The target was the Activator of Hsp90 ATPase homologue 1/2-like C-terminal domain-containing protein from Marinitoga.

Target sequence: MVETPPIEIIEYFNAPIEKVWNVFVNENGWSPWFTDKMYMELRNEGKITFLWKQLTLGEIVEDEGYIEEIIDKRLIIFWWYKEERGYRSKVEMSFSKDENNGTWLKIIDYTQVYTLDELQIKYGCALGWGQMLNLAKLWIEKGITII

Starting minibinder sequence: GINIKKKGLRPLRVLTFEPDGSIVVDLDILDKDGNVVESARTIIDPDADEDEMFASFKKAFADKPNYEVIKN

Predicted starting complex, target first:
Amino acid sequence: MVETPPIEIIEYFNAPIEKVWNVFVNENGWSPWFTDKMYMELRNEGKITFLWKQLTLGEIVEDEGYIEEIIDKRLIIFWWYKEERGYRSKVEMSFSKDENNGTWLKIIDYTQVYTLDELQIKYGCALGWGQMLNLAKLWIEKGITII
Amino acid sequence: GINIKKKGLRPLRVLTFEPDGSIVVDLDILDKDGNVVESARTIIDPDADEDEMFASFKKAFADKPNYEVIKN
Repeated sequence: MVETPPIEIIEYFNAPIEKVWNVFVNENGWSPWFTDKMYMELRNEGKITFLWKQLTLGEIVEDEGYIEEIIDKRLIIFWWYKEERGYRSKVEMSFSKDENNGTWLKIIDYTQVYTLDELQIKYGCALGWGQMLNLAKLWIEKGITII
Repeated sequence: GINIKKKGLRPLRVLTFEPDGSIVVDLDILDKDGNVVESARTIIDPDADEDEMFASFKKAFADKPNYEVIKN
């Protein structure tokens, strides 16, 4: 077993917390600004399903997860990337206002890595979060999507 | 809003947010083997309104057949 620190990312959005929250946490998830298809059942133990067609290598990934905890406009914790016994990744997204009516988002990703060979999975997740957050920022702040 | 639609098998979207507020948009279309078959680059002016941004995107992608710029 390899013990690795979680991925931690902090991003700022020049937009009110209500807008930022609703872009990330809604029935349709991160469509249409990041993906073609995603669904979130907005409750504790609610189901998540998603389909990624827009990954760097063009692979189609269809998978599922569930919401562990959701606190309106403050926190969503979910597990996703289903494996035989549980889920590869746990994600915490926390939202807070700044003094200028902008929004801080902190993402902590606890993607599990069991061997040194699997470290590339965690590197890929960090890169993926960066790309997703940039697309979210473009959508939230400029009203532009790149499908 | 403005939608940039890509007609490719493996779209790659790279955004760079500059300190002056401008946004550099780099788009690649990859084939099945990962080769770049088309690239486009544009810069979003921090002070541009939606009409100015749309005109800029239409101009920048005018001769790029795998991209379509749509205003909603």

All structures and outcomes described here were computed, and none was measured in an experiment.

The first trial introduced Arg13Gln/Met53Glu, and all told the variant was predicted to bind more weakly than the baseline, the best design so far. On the binder's second strand, Gln13 added hydrogen bonds to target Gln131 but lost arginine's hold on Ile146. In the binder's helix, Glu53 traded a nonpolar contact with target Ile144 for a salt bridge to Lys142. The new polar contacts apparently did not repay the lost packing, though neither swap could be singled out.

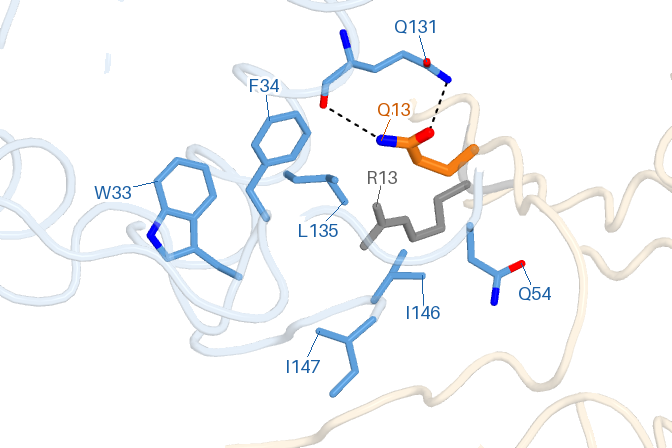
Arg13Gln near target Gln131, Leu135 and Ile146, with the old side chain gray, the new one orange and target residues blue. Each close-up shows one of several predicted models, with close polar atoms joined by dashes; a bond that most other predictions lack is treated as absent in the text.

The Lys6Asn/Pro11Ser variant's predicted grip was tighter than before, and it became the baseline. On the binder's first strand, Lys6 had only grazed target Ile147; on its second, Pro11 had only grazed Gln54. Asn6 now paired backbone to backbone with target Ile147, and Ser11 with Leu55. Serine has the backbone NH that proline lacks, which may have helped, but the swaps shared the credit.

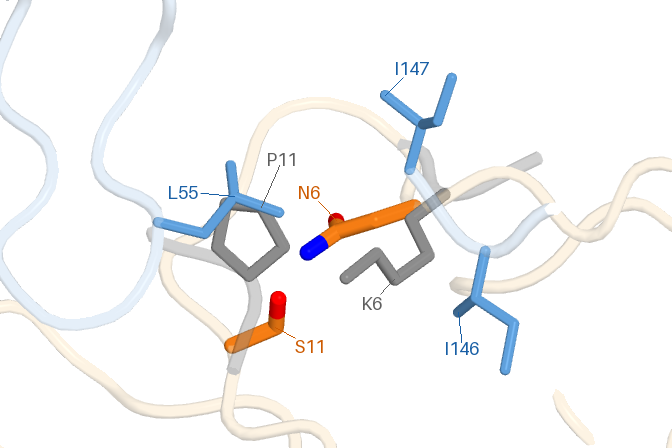
Lys6Asn/Pro11Ser beside target Leu55, Ile146 and Ile147.

With Ile4Thr in place, predicted binding fell sharply. This first-strand position kept its backbone hydrogen bonds to target Thr145 and Ile147, but no longer rested against Ile146. Threonine is branched like isoleucine yet smaller and more polar, suggesting that strand pairing needed the support of a well-fitted nonpolar side chain.

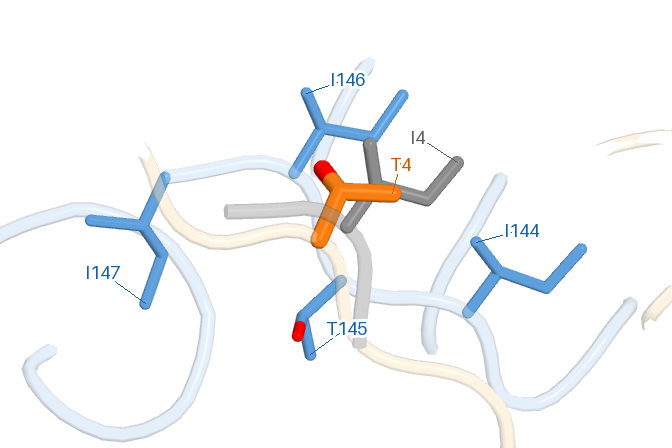
Ile4Thr against the target strand from Ile144 to Ile147.

The Arg13Glu variant's computed affinity was lower than the baseline's. Arginine had lain against target Leu55, Leu135 and Ile146 and hydrogen-bonded to the Ile146 backbone. Glutamate kept only the packing with Ile146, and binder Met53 lost touch with target Ile144. A short acidic side chain probably suited this nonpolar patch poorly, and it could not donate a hydrogen bond to a backbone carbonyl.

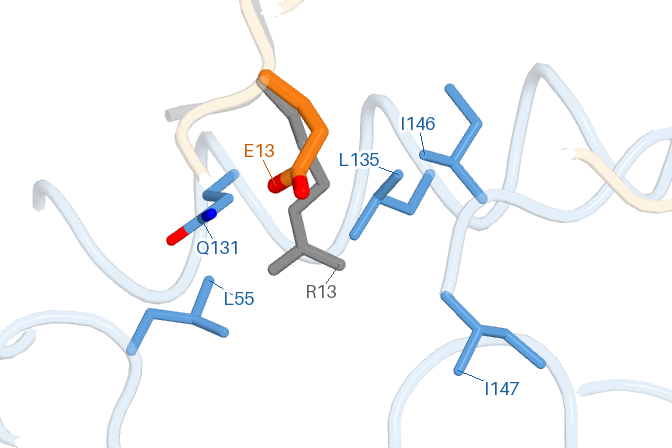
Arg13Glu among target Leu55, Leu135 and Ile146.

Modelled binding by the Lys5Arg/Arg13His variant trailed that of the baseline. Position 5, on the first strand, only brushed target Ile147 with either residue. His13 retained just target Leu135 among arginine's partners, and binder Met53 again left target Ile144. The compact ring was the likelier cause, although it was not tested alone.

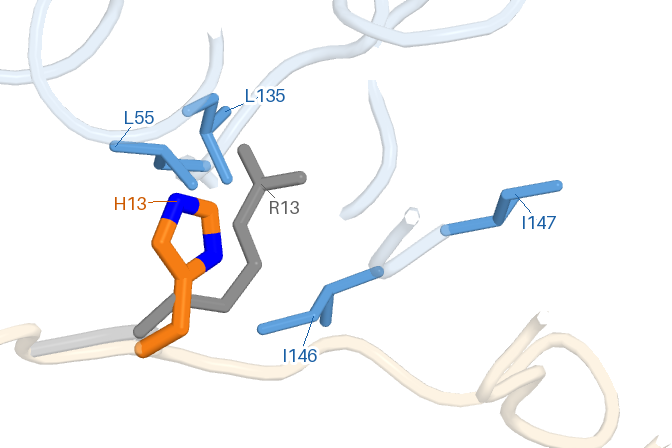
Arg13His with target Leu55, Leu135, Ile146 and Ile147.

Leu15Ile left the design a stronger predicted binder and was carried forward. Leu15, on the second strand, had leaned on Asn134, Leu135 and Leu138 of a target helix. Ile15 kept both leucine contacts, and its backbone hydrogen-bonded to Asn134. Binder Ile23 also reached target Leu138, and binder Met53 reached target Lys142. Isoleucine's β-branched shape favors strands and may have settled the sheet against the helix.

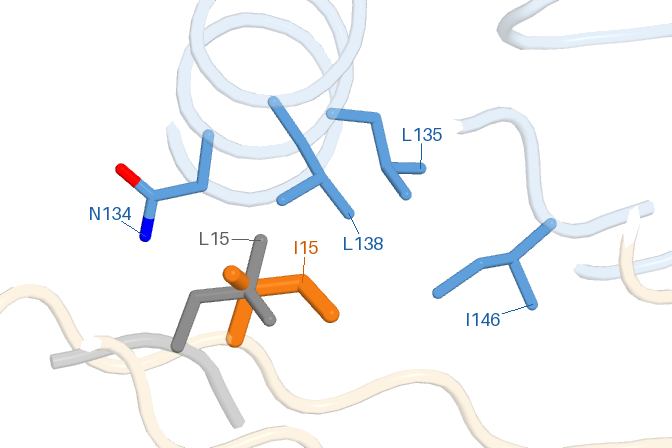
Leu15Ile facing target Asn134, Leu135, Leu138 and Ile146.

All told, the Asn3Lys/Asn66Asp variant was expected to bind more weakly. On the first strand, Lys3 exchanged asparagine's hydrogen bond to target Thr145 for packing against Ile147, while the backbone of binder Pro46 lost its bond to target Lys142. Loop position 66 had no lasting contact in either form, so the lost hydrogen bonds offered the more direct explanation.

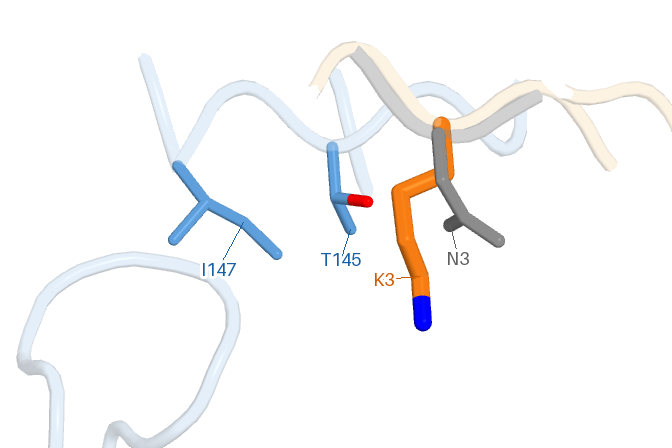
Asn3Lys beside target Thr145 and Ile147.

The Ile2Val variant's modelled grip was looser than before. Valine preserved the first strand's backbone bonds to target Gly143 and Thr145 but, being one carbon smaller, no longer reached Ile144. As at position 4, side-chain packing seemed to matter even with the pairing intact.

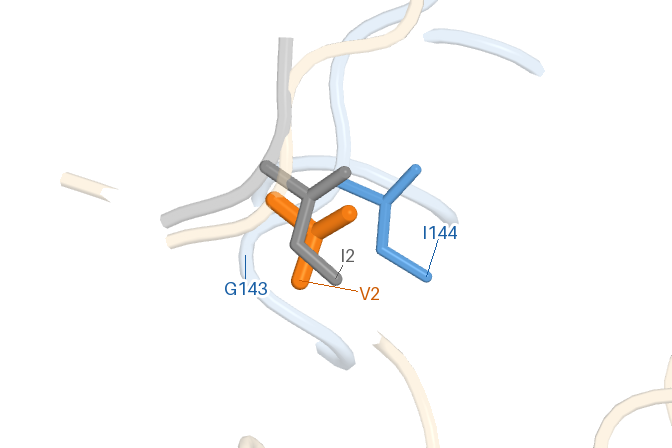
Ile2Val next to target Gly143 and Ile144.

With Phe17Met in place, computed binding dropped steeply. Both residues, on the second strand, lay against target Asn134 and Lys137. Elsewhere, binder Val25 gained target Ile146 and binder Leu12 lost target Thr56. These changes did not explain so large a drop, though a flexible chain may have covered the helix less well than phenylalanine's flat ring.

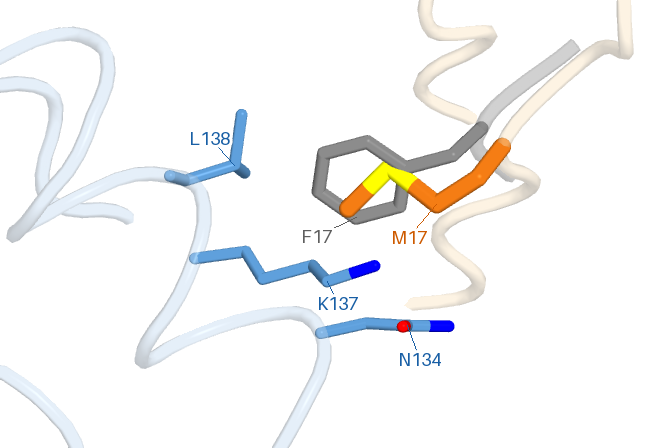
Phe17Met against target Asn134, Lys137 and Leu138.

The Gly1His/Ser56Thr variant's predicted affinity was about the same as the baseline's, and neither swap was retained. At the binder's N-terminus, histidine settled against target Trp139 and Gly143, where glycine had scarcely met Gly143. Position 56, in the binder's helix, made no persistent contact either way. The added terminal packing brought no evident benefit.

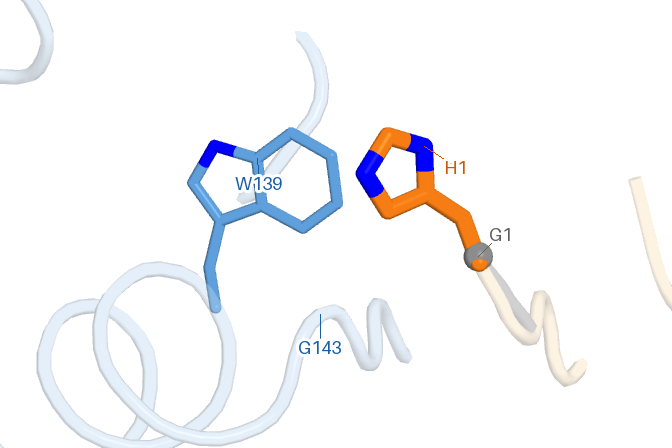
Gly1His near target Trp139 and Gly143.

Predicted binding by the Ile4Leu/Phe17Trp variant fell short of the baseline's. Leu4 reproduced isoleucine's backbone bonds and its contact with target Ile146. The bulkier Trp17 kept target Lys137 but left Asn134 for Leu138 and Glu141. Either the displaced ring or the loss of β-branching at position 4 could have been responsible.

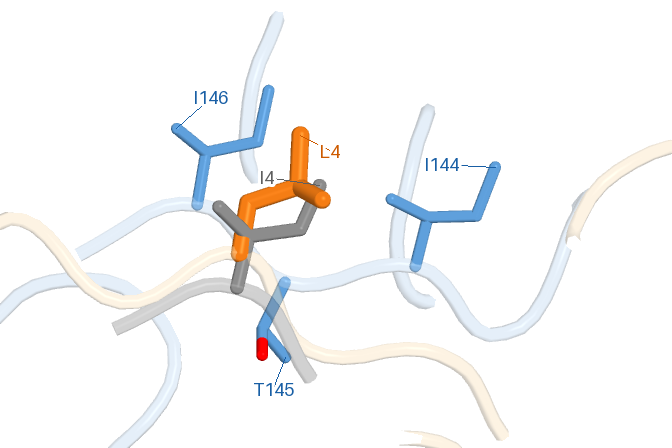
Ile4Leu beside target Ile144, Thr145 and Ile146.

Gly1His/Gly8Ala/Val25Ile made the design a stronger binder in the model, and all three swaps entered the baseline. His1 again met target Trp139 and Gly143, while loop position 8 still had no steady partner. On the third strand, Ile25 pressed against target Ile146, which valine had hardly reached. Binder Ile15 joined it there, although binder Ile2 lost target Ile144 and binder Met53 lost target Lys142. Since His1 had shown no benefit earlier, fuller packing around Ile146 was a plausible cause, but alanine might also have stiffened the loop.

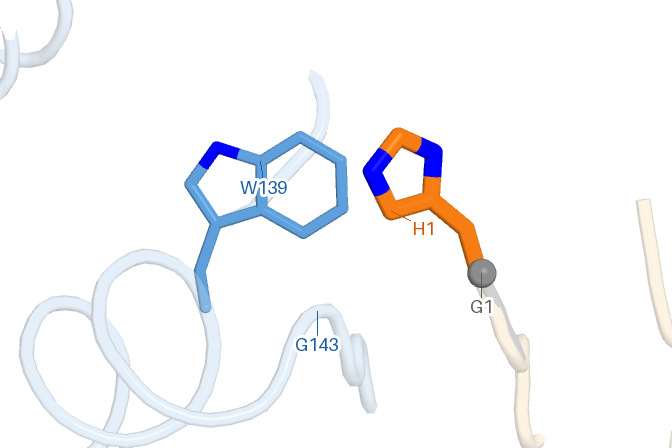
Gly1His alongside target Trp139 and Gly143.

All told, the variant with Arg13Gln alone was predicted to bind about as well as the baseline, and was not adopted. Glutamine gave up arginine's hydrogen bond to target Ile146 and only skimmed Leu55, Leu135 and Ile146. Binder Ile15 also left target Ile146, but binder Asn3 gained a bond to the target's Thr145 backbone and binder Ile25 reached target Leu138, perhaps compensating. Arginine's contacts were thus dispensable here, which cast suspicion on Met53Glu in the first trial, albeit on a different baseline.

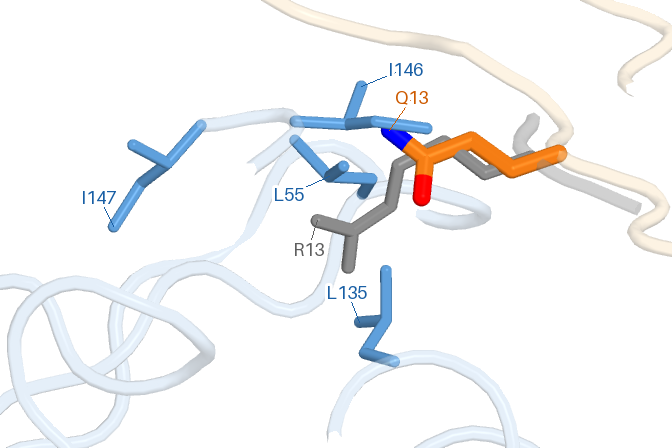
Arg13Gln near target Leu55, Leu135 and Ile146.

The Ile4Leu/Arg10Lys variant's predicted grip was far looser than before. Leu4 again kept isoleucine's contacts. Arg10, in a binder loop, had hydrogen-bonded to the backbone of target Thr56 and lain along Leu57 and Gly58, whereas lysine held none of them. The binder shifted, its Ser11 unpairing from target Leu55 and its Ile15 leaving target Ile146. This suggested that arginine's broad guanidinium group anchored the loop in a way charge alone could not, although Leu4 may have contributed.

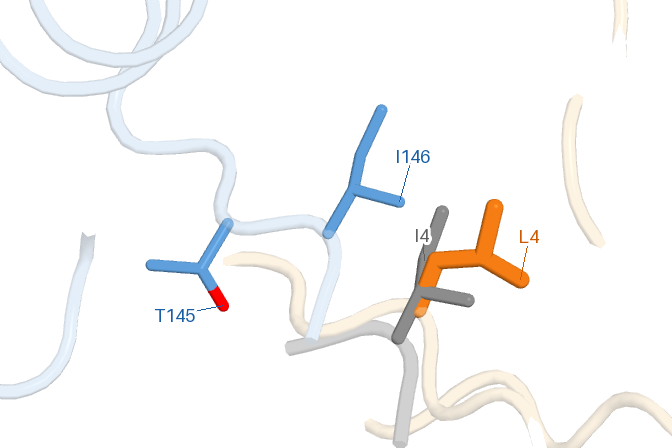
Ile4Leu with target Thr145 and Ile146.

With Asn3Asp in place, computed binding stayed about level, and the baseline was unchanged. Aspartate, nearly identical to asparagine in shape, kept the hydrogen bond to target Thr145. Together with the earlier lysine variant, this suggested that a short hydrogen-bonding side chain mattered more than neutrality.

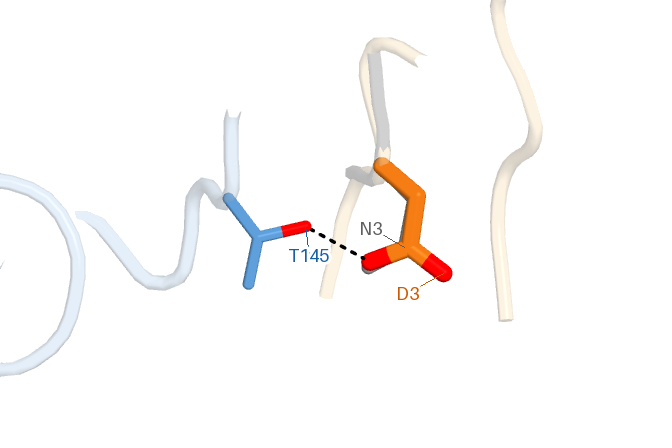
Asn3Asp next to target Thr145.

The Ile4Phe variant's modelled affinity was far lower than the baseline's. The binder took up a different pose, in which Phe4 met target Ile121 and Gly124, abandoning Ile146 and the backbone bonds to Thr145 and Ile147. The ring was probably too bulky for the space that isoleucine had filled.

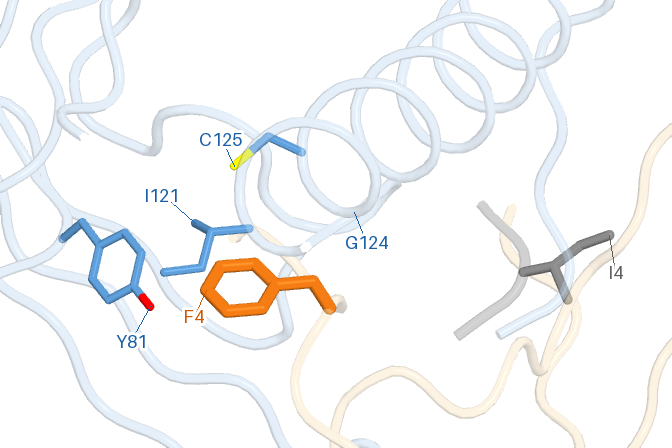
Ile4Phe near target Tyr81, Ile121, Gly124 and Cys125, with the old binder laid onto the new pose.

The best design overall therefore carried Gly1His/Lys6Asn/Gly8Ala/Pro11Ser/Leu15Ile/Val25Ile. It was predicted to bind far more strongly than the starting design, with a confidently modelled interface.

Final sequence: HINIKNKALRSLRVITFEPDGSIVIDLDILDKDGNVVESARTIIDPDADEDEMFASFKKAFADKPNYEVIKN

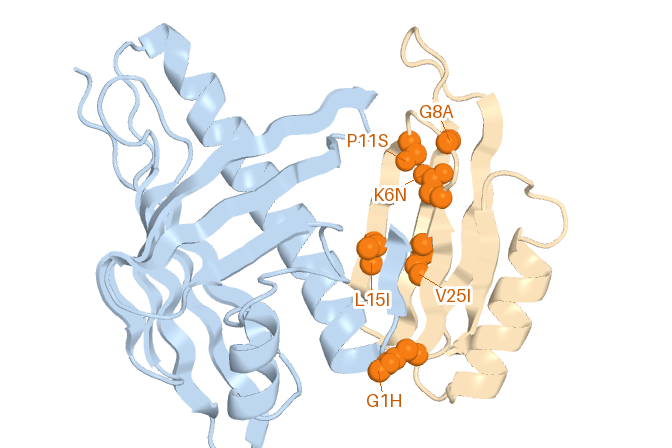
The final complex, with the target pale blue, the binder pale orange and side chains that differ from the start as orange spheres.

The predictions favored a binder that paired its backbone with the target's C-terminal strand through positions 2, 4 and 6, and with the Leu55–Thr56 loop through Ser11. Nonpolar side chains surrounded that pairing: binder Ile4, Ile15, Ile25 and Leu27 gathered around target Ile146, while binder Met53 and Phe57 covered target Ile144. Against the target helix, the preferred binder residues were isoleucine at 15 and phenylalanine at 17. Among the binder's polar positions, the models favored asparagine or aspartate at 3, arginine or glutamine at 13 and, less certainly, arginine at 10.

The clearest changes to avoid were threonine or phenylalanine at binder position 4 and methionine at 17, followed by valine at 2 and glutamate at 13. Lysine at 3 or 10, leucine at 4, histidine at 13, tryptophan at 17 and glutamate at 53 appeared only in combinations predicted to bind more weakly, so they remained suspect without being individually implicated.